Designing an antibody Fv against a Campylobacterales YrdC-like protein

A phenylalanine on a helix stands out at this site on the YrdC-like domain-containing protein from Campylobacterales, since both chains of the starting antibody Fv rest against it. Every statement about binding here comes from a predicted score for the interface, and the structures are likewise computed, not measured.

Target: MEQVILAQTDTTVGFLSQSPQRLQQIKMRDTAKPFLKVYADFKMLRKDIRIPPIHKRRVRYARKTTFIVKDQAFRYVDEPNHSRLIKKYGWLYSTSANESGKNYDETFCQAFSDLIIEDYRGLSEKSASKIFRLTPSKIKQLR

Starting design: VH: QVQLVQSGAEVKKPGASVKVSCKAFGYTSTDYGIHWVRQAPGQGLEWVGWINMNGGYTNYAQKFQGRVTMTRDTSISTAYMELSRLRSDDTAVYYCARFDMDKIKLDIWGQGTMVTVSS VL: DIQMTQSPSSVSASVGDRVTIACRASESVVKSLNWYQQRPGKAPQLLIYAASKLQSGVPSRFSGSGSGTDFTLTINSLQPEDFATYYCQQFYRARATFGGGTKLEIK

Predicted structure:
């Protein structure tokens, strides 16, 4: 899937795609680092990312939280509206469509999107996620 | 001072190719895109396509698919547009314009390059 | 590609007049619509972006409005230097299209 989807996530309005190339074009990044990968099926997440056993419950029940394992950033989403979208594709790369603390820029976001998922509550900036790095024995909060 | 400087006028025969350059001064070229827009004599503006200077990704007008190639060399802050299999109705002034992707505007324009295609 | 239709194709007006130029898109572009001025023999210059935002250095007598498919450029209190051709331009789904242009002639 090479489409770019604009949708309300559990944290921010985001651009979502299975194509990192499409997201890189929009965000003007000069690095090759992978984008945040979001999942709504915990079994699928565990197949892709080896979560240390002591952290499995933390990841499964976390909300608005990003985890990093061996330089792989990911999020498990259980918010009903956003998780329904993610389940349709299995997983998606995700990047914020707006700067932290700023309102959704409708013109910019819609001009670069192929599909817009409307949210009856409106598209708006929500609070930023927490970020934790996980190792087999430790957890470190980065944000 | 911010500006775009284009290569000089070209005279070509039908069937040939032309490559126009657009060099950026006074700003970081990889923070922006470059659009190419042409204008035939006495006619309006016609969008050809654009290139993201950072990643090199391109989008072309459907009319030019298969005949146009846009490239860039970030080491010299220069964008290029190459148009192949030229015909007489490709005679036009070709402009490059800086694309502010955040605000979605073409805020700085080059001086234009006249390309004449005649037998 | 999205088609842009400008009207009128030309207009004659006197200094001090209010002039309105229309631009219609074949499908919604939300507010992703810019206006450019081109004086004879010159490159285009940006006037308005995001339908209604005035570019830095552009006189306040220029204004833009609209969203979706219907957009308007208005020049209040026309000045002699406003003799030019005006173009709308959309950018949607990472592709652009220009309108056909409106030539403004000063009486």
């Amino acid at each position: 899937m090479e489409q770019v989807i604009l949708a309300q996530t559990d944290t921010t309005v985001g651009f979502l795609s299975q194509s990192p190339q499409r997201l890189q074009q929009i965000k003007m990044r000069d690095t090759a680092k992978p984008f945040l990968k979001v999942y709504a099926d915990f079994k699928m997440l565990r197949k892709d990312i080896r979560i240390p056993p002591i952290h499995k419950r933390r990841v499964r029940y976390a909300r608005k939280t990003t985890f990093i394992v061996k330089d792989q950033a990911f999020r498990y989403v259980d918010e009903p509206n956003h998780s329904r979208l993610i389940k349709k594709y299995g997983w998606l790369y995700s990047t914020s469509a707006n700067e932290s603390g700023k309102n959704y820029d409708e013109t910019f976001c819609q001009a670069f999107s192929d599909l817009i998922i409307e949210d009856y509550r409106g598209l708006s900036e929500k609070s930023a996620s927490k970020i934790f790095r996980l190792t087999p024995s430790k957890i470190k909060q980065l944000r | 001072q911010v500006q775009l400087v284009q290569s000089g006028a070209e005279v070509k025969k039908p069937g040939a190719s032309v490559k126009v350059s657009c060099k950026a001064f006074g700003y970081t070229s990889t923070d922006y895109g470059i659009h190419w827009v042409r204008q035939a004599p006495g006619q309006g503006l016609e969008w050809v396509g654009w290139i993201n200077m950072n990643g090199g990704y391109t989008n072309y007008a459907q009319k030019f698919q298969g005949r146009v190639t846009m490239t860039r060399d970030t080491s010299i802050s220069t964008a290029y547009m190459e148009l192949s299999r030229l015909r007489s109705d490709d005679t036009a002034v070709y402009y490059c314009a800086r694309f502010d992707m955040d605000k979605i505007k073409l805020d700085i324009w080059g001086q234009g390059t006249m390309v004449t295609v005649s037998s | 590609d999205i088609q842009m239709t400008q009207s009128p194709s030309s207009v004659s007006a006197s200094v001090g007049d209010r002039v309105t130029i229309a631009c219609r898109a074949s499908e919604s572009v939300v507010k992703s619509l810019n206006w450019y001025q081109q004086r004879p023999g010159k490159a285009p210059q940006l006037l308005i972006y995001a339908a209604s935002k005035l570019q830095s250095g552009v006189p306040s007598r220029f204004s833009g409005s609209g969203s979706g498919t219907d957009f308007t450029l208005t020049i209040n209190s026309l000045q002699p230097e406003d003799f030019a051709t005006y173009y709308c331009q959309q950018f949607y789904r990472a592709r652009a299209t220009f309108g056909g242009g409106t030539k403004l002639e000063i009486k």

Numbering runs sequentially along each chain, not by an antibody scheme. Binder residues are marked VH or VL, and unmarked residues belong to the target. Each step makes its swaps in the working design, the best so far, and is compared with it.

Step 1. What follows from threonine in place of VH Asp31, glycine in place of VL Val30 and isoleucine in place of VL Tyr92?

Result: Predicted binding is improved, and all three swaps are kept. VL Gly30 in CDR-L1 gives up packing against Glu106 and Gln110, while VL Ile92 in CDR-L3 holds Gln110 but releases Ala111, which VH Ile104 picks up. VH position 31 still only grazes Met28. These contacts do not readily explain the gain.

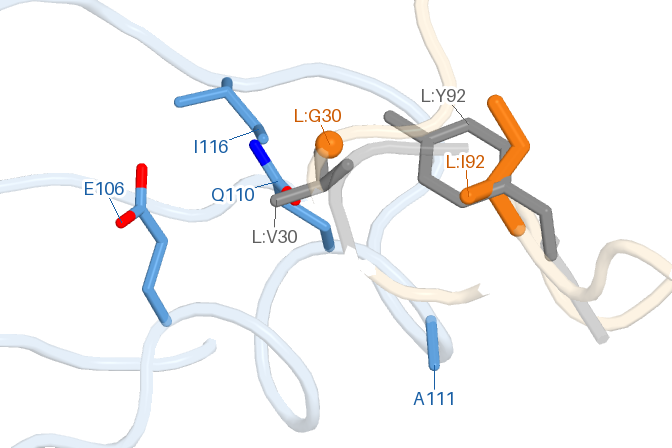
Isoleucine in place of VL Tyr92 and glycine in place of VL Val30 near Glu106, Gln110 and Ala111, with old side chains gray, new ones orange and target residues blue. The close-ups each come from a single predicted structure, whose polar contacts are dashed; a bond that most other predictions lack is treated as absent in the text.

Step 2. How does the design fare with serine in place of VH Asn52, glutamate in place of VH Met101 and lysine in place of VH Asp102?

Result: It is superior by the score and becomes the working design. In CDR-H3, VH Lys102 lies against Met28 and removes a negative charge close to Glu99, plausibly relieving repulsion. VH Glu101 trades contact with Phe112 for a hydrogen bond to Gln25, while VH Ser52 loses the bond to that residue's backbone.

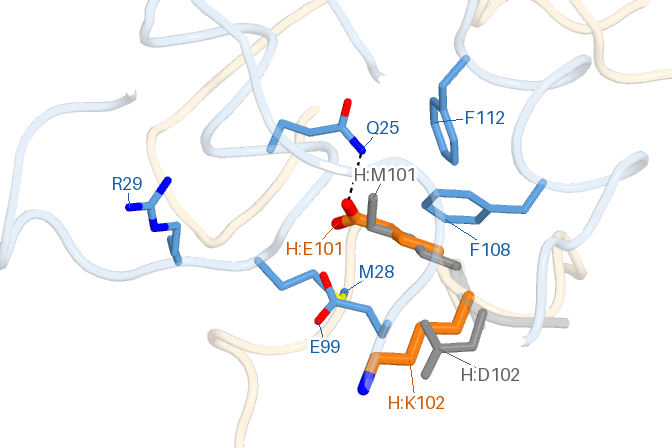
Glutamate in place of VH Met101 and lysine in place of VH Asp102, with Gln25, Met28, Glu99 and Phe112.

Step 3. What about tyrosine in place of VH Gly55, leucine in place of VH Ile104 and arginine in place of VL Gly30?

Result: Predicted binding is greatly reduced, so the swaps are dropped. VH Tyr55 in CDR-H2 newly packs against Gln24, Gln25 and Met28 and bonds to the Arg29 backbone. VH Leu104 exchanges Ala111 for Thr107 and Phe108. VL Arg30 bonds to Gln110, but VL Ile92 and VL Arg93 lose their hold on that residue, which may outweigh the additions.

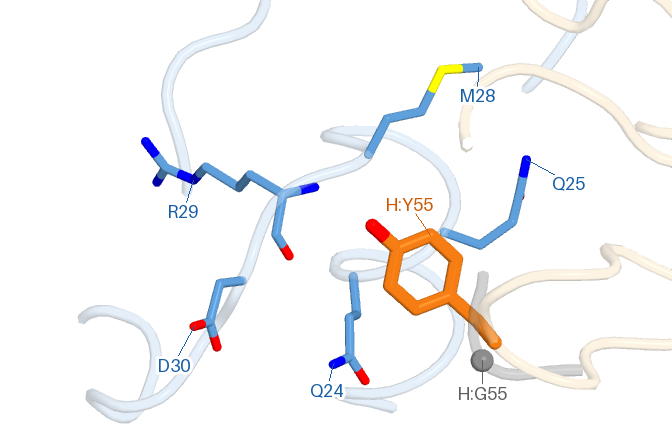
Tyrosine in place of VH Gly55, beside Gln24, Gln25, Met28 and Arg29.

Step 4. What is the effect of glycine in place of VH Glu101, arginine in place of VL Ile92 and asparagine in place of VL Ala94?

Result: The set is predicted to impair binding and is discarded. The new VL side chains add hydrogen bonds to Gln110, Asp114 and the Phe112 backbone. VH Gly101, however, gives up Gln25 and Met28, and several other packing contacts lapse. New polar bonds, which compete with water, may not repay lost packing.

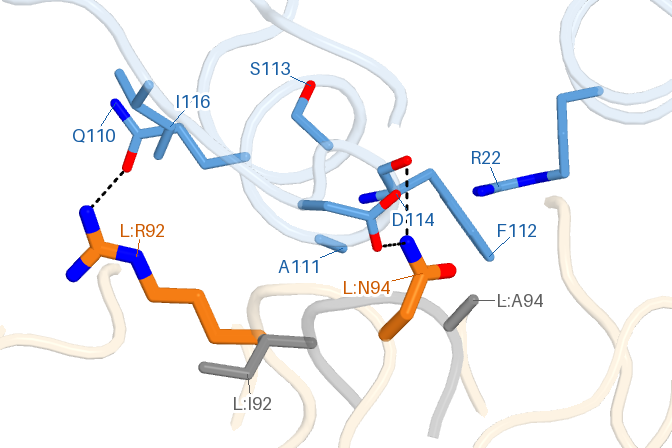
Asparagine in place of VL Ala94 and arginine in place of VL Ile92, near Gln110, Phe112 and Asp114.

Step 5. What happens with asparagine in place of VH Trp50, leucine in place of VH Gly56 and histidine in place of VL Val29?

Result: The variant is far inferior by the score, and the working design stands. No reliable complex emerges. Of the original residues, only VH Trp50 has substantial contacts, with Gln25 and Phe112, so losing its broad ring is a likely but unproven cause.

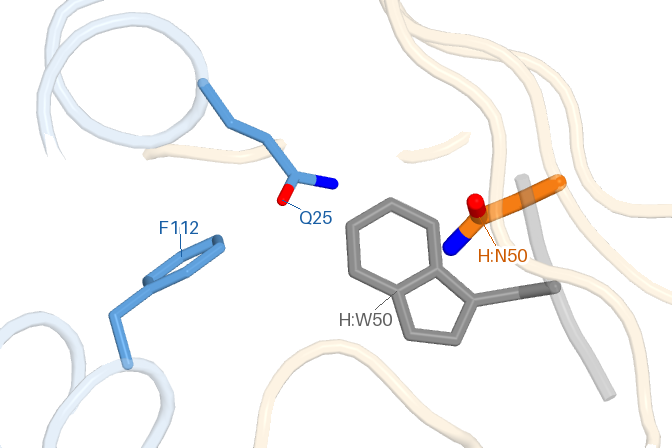
Asparagine in place of VH Trp50, with Gln25 and Phe112.

Step 6. What comes of asparagine in place of VH Ser52, methionine in place of VH Glu101 and tryptophan in place of VL Ala94?

Result: These swaps are predicted to improve binding, and all carry forward. VL Trp94 keeps the backbone bond to Ala111 and spreads across Arg22, Gln25, Ile26 and Phe112, a surface alanine is too small to cover. The VH swaps restore starting residues: VH Asn52 bonds to both backbone and side chain of Gln25, and VH Met101 regains Phe112. VH Ile104 also adds Thr107 and Phe108. Fuller burial of nonpolar surface may explain the gain, though no swap is tested alone.

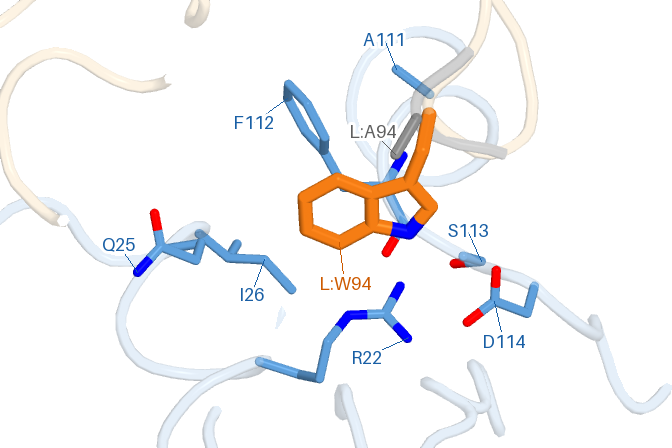
Tryptophan in place of VL Ala94, among Arg22, Gln25, Ile26 and Phe112.

Step 7. How does the design respond to phenylalanine in place of both VH Tyr32 and VH Tyr57, with arginine in place of VL Phe91?

Result: Predicted binding is essentially unchanged, and the swaps are not kept. VH Phe57 loses its hydrogen bonds but still lies against Arg22 and Gln25, suggesting that the ring matters more than the hydroxyl. VH position 32 is peripheral either way. VL Arg91 largely leaves Ala111 and Phe112, perhaps offset by new contacts from VL Ser32 to Gln110 and VL Trp94 to Val4.

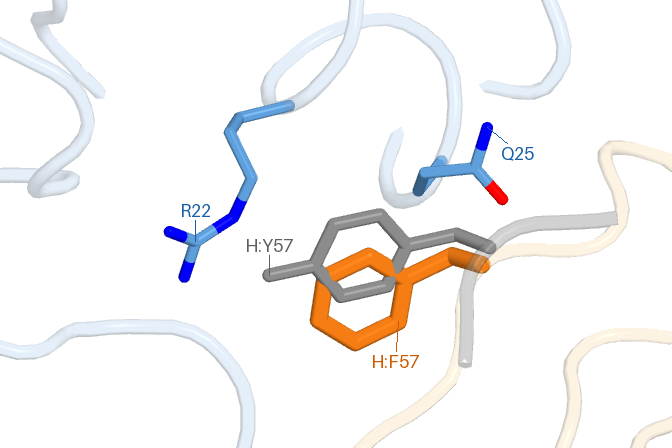
Phenylalanine in place of VH Tyr57, beside Arg22 and Gln25.

Step 8. What follows from glycine in place of VH Asn54, asparagine in place of VH Tyr57 and isoleucine in place of VH Phe99?

Result: Predicted binding is sharply reduced, and the set is dropped. The variant cannot be placed with confidence. The original side chains cover Met28, the Arg22 and Gln25 pair, and Phe112 respectively, so shrinking all three probably removes too much packing.

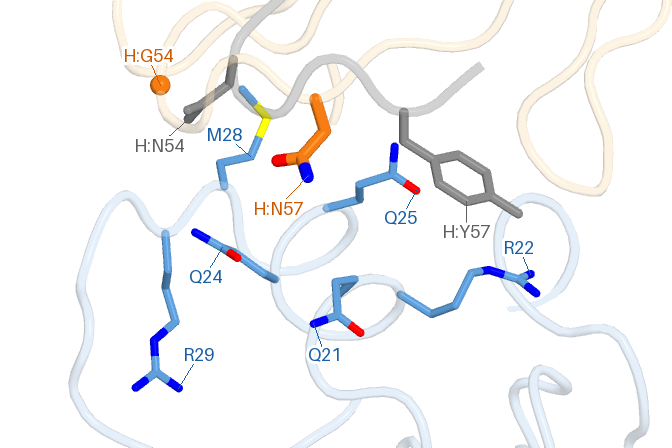
Asparagine in place of VH Tyr57 and glycine in place of VH Asn54, near Arg22, Gln25 and Met28.

Step 9. What about glutamine in place of VH Tyr57, glutamate in place of VL Val29 and tyrosine in place of VL Phe91?

Result: By the score this variant is far inferior, and it is set aside. Its position on the target is uncertain. VH position 57 again loses its ring, although an added hydroxyl near Ala111 and Phe112 or a new charge in CDR-L1 could also be responsible.

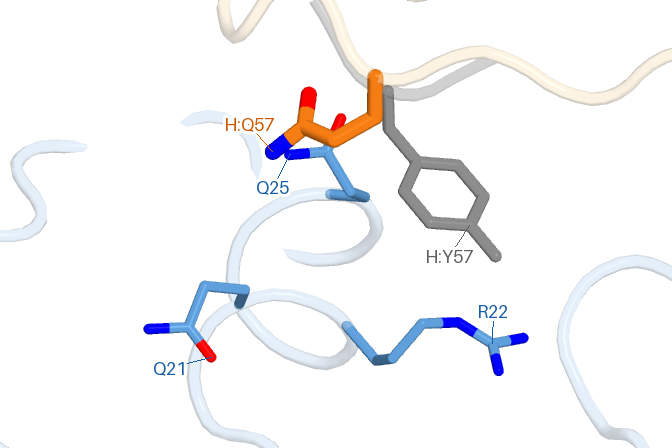
Glutamine in place of VH Tyr57, overlaid on the working design's pose near Gln21, Arg22 and Gln25.

Step 10. What happens with glutamine in place of VH Asn52, leucine in place of VH Gly55 and asparagine in place of VL Ile92?

Result: Predicted binding is reduced, so the working design stays. The longer VH Gln52 keeps the bond to the Gln25 backbone but misses the one to its side chain, and VL Asn92 only brushes Gln110. New packing of VH Leu55 against Gln24 and Gln25 apparently fails to compensate.

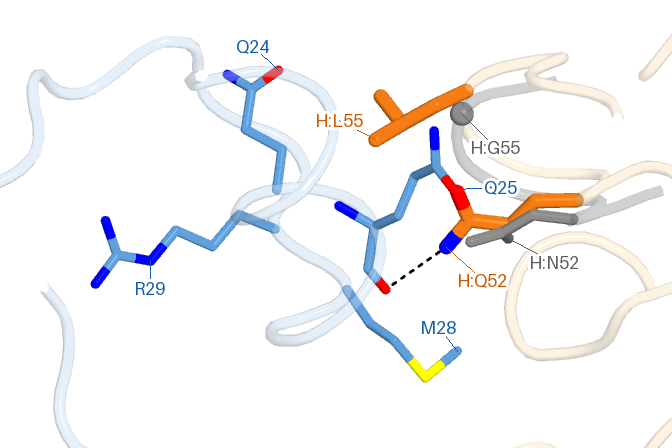
Glutamine in place of VH Asn52 and leucine in place of VH Gly55, with Gln24, Gln25 and Met28.

Step 11. What is the effect of valine in place of VH Thr31, tryptophan in place of VH Asn54 and asparagine in place of VL Ser32?

Result: The variant is about level by the score and is not adopted. VH Trp54 reaches beyond Met28 to Gln24, Arg29 and Asp30, VL Asn32 bonds to the Thr107 backbone, and VH Val31 stays marginal. Extra contacts alone evidently do not ensure a better prediction.

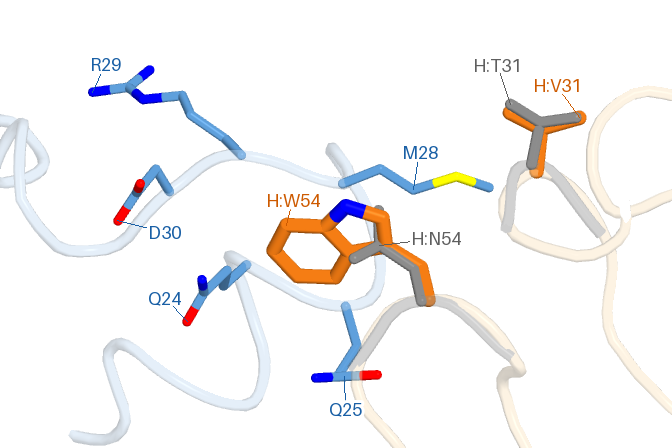
Tryptophan in place of VH Asn54 and valine in place of VH Thr31, near Gln24, Met28, Arg29 and Asp30.

Step 12. What comes of aspartate in place of VH Gly55, tyrosine in place of VH Phe99 and glutamine in place of VL Arg93?

Result: The swaps are predicted to impair binding severely and are discarded. Without a dependable model, only the old contacts offer clues. VH Phe99 meets Phe112, where a buried hydroxyl could be costly, and VL Arg93 rests against Asp114, which may favor its positive charge.

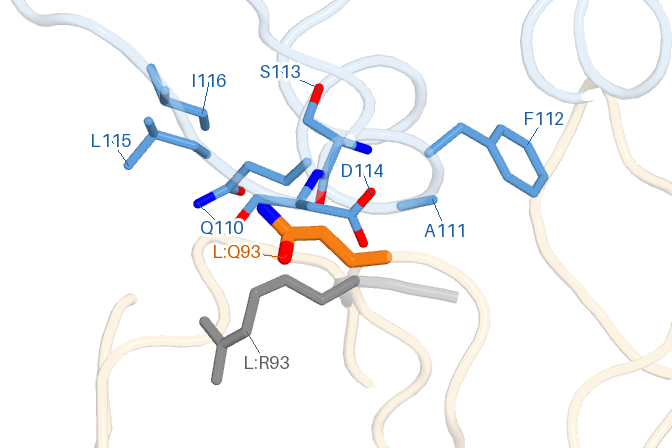
Glutamine in place of VL Arg93, overlaid on the working design's pose beside Gln110, Ala111 and Asp114.

Step 13. How does the design fare with valine in place of VH Thr30, arginine in place of VH Asn52 and serine in place of VL Trp94?

Result: Predicted binding is greatly reduced, and nothing is kept. VL Ser94 retains the backbone bond to Ala111 but none of the ring's packing, the likeliest loss. VH Arg52 trades its bonds to Gln25 for the backbones of Gln24, Lys27 and Met28, while VH position 30 has little contact either way.

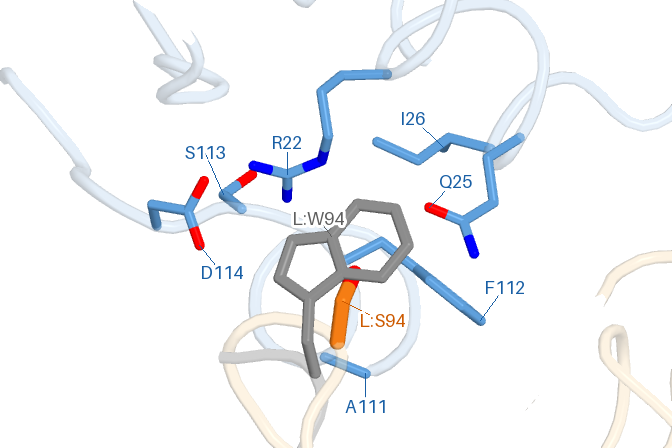
Serine in place of VL Trp94, with Arg22, Gln25, Ile26 and Phe112.

Step 14. What follows from arginine in place of VH Gly55, glutamine in place of VH Ile104 and tyrosine in place of VL Arg93?

Result: Far inferior by the score, this variant is dropped. It yields no trustworthy arrangement on the target. A polar glutamine may suit Thr107, Phe108, Ala111 and Phe112 less well than isoleucine does, and the positive charge beside Asp114 is again removed.

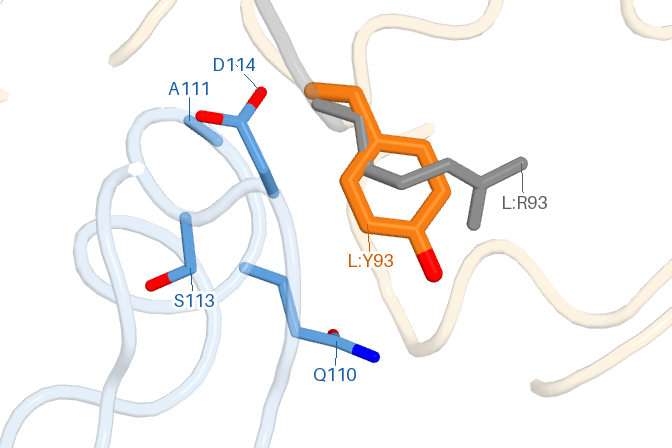
Tyrosine in place of VL Arg93, overlaid on the working design's pose near Gln110, Ala111 and Asp114.

Step 15. What about threonine in place of VH Gly55, serine in place of VL Val29 and methionine in place of VL Trp94?

Result: Predicted binding is much reduced, and the working design stands. VL Met94 reaches Arg22, Ile26 and Phe112 but not Gln25, which also loses its side-chain bond to VH Asn52. A flexible chain may be a poor substitute for a flat ring. The other two positions hardly meet the target, though they could affect loop shape.

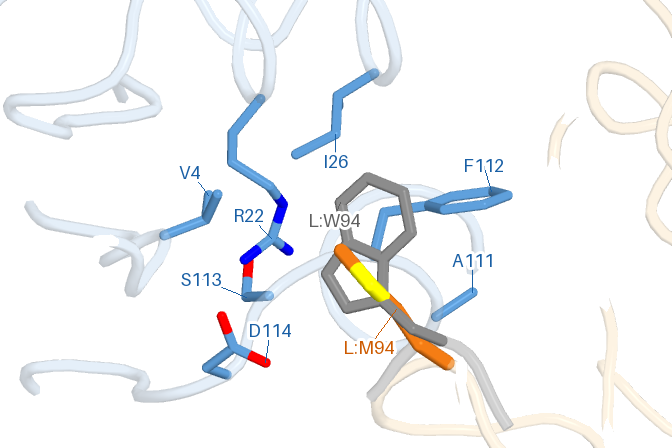
Methionine in place of VL Trp94, among Val4, Arg22, Ile26 and Phe112.

The best design overall comes from step 6. It is far superior to the start by the score, and its interface is predicted with moderate confidence. It differs from the start at VH Thr31, VH Lys102, VL Gly30, VL Ile92 and VL Trp94.

Final design: VH: QVQLVQSGAEVKKPGASVKVSCKAFGYTSTTYGIHWVRQAPGQGLEWVGWINMNGGYTNYAQKFQGRVTMTRDTSISTAYMELSRLRSDDTAVYYCARFDMKKIKLDIWGQGTMVTVSS VL: DIQMTQSPSSVSASVGDRVTIACRASESVGKSLNWYQQRPGKAPQLLIYAASKLQSGVPSRFSGSGSGTDFTLTINSLQPEDFATYYCQQFIRWRATFGGGTKLEIK

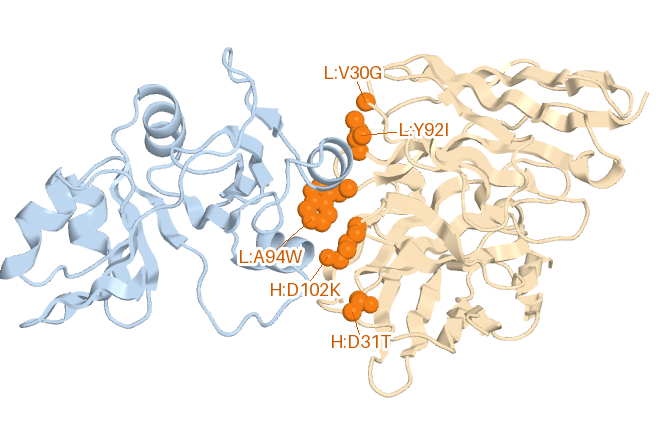
The final complex, with the target pale blue, the binder pale orange and side chains that differ from the start as orange spheres.

Because the swaps come in groups, advice on single positions is inference. The predictions favor aromatic and other nonpolar side chains around Phe112: VH Trp50, VH Phe99, VH Met101, VH Ile104 and VL Trp94, whose large ring also spans Arg22, Gln25 and Ile26. Near Gln25 they favor a short amide at VH position 52 and an aromatic ring at VH position 57. They also favor keeping VL Arg93 beside Asp114, with the CDR-L3 backbone bonded to Gln110 and Ala111. VH position 54 and VL position 91 appear more tolerant.

The predictions argue against an acidic residue near Glu99, smaller replacements for either interface tryptophan, and replacing VH Gly55. Every variant that changes this glycine is inferior by the score, perhaps because the loop needs its backbone freedom.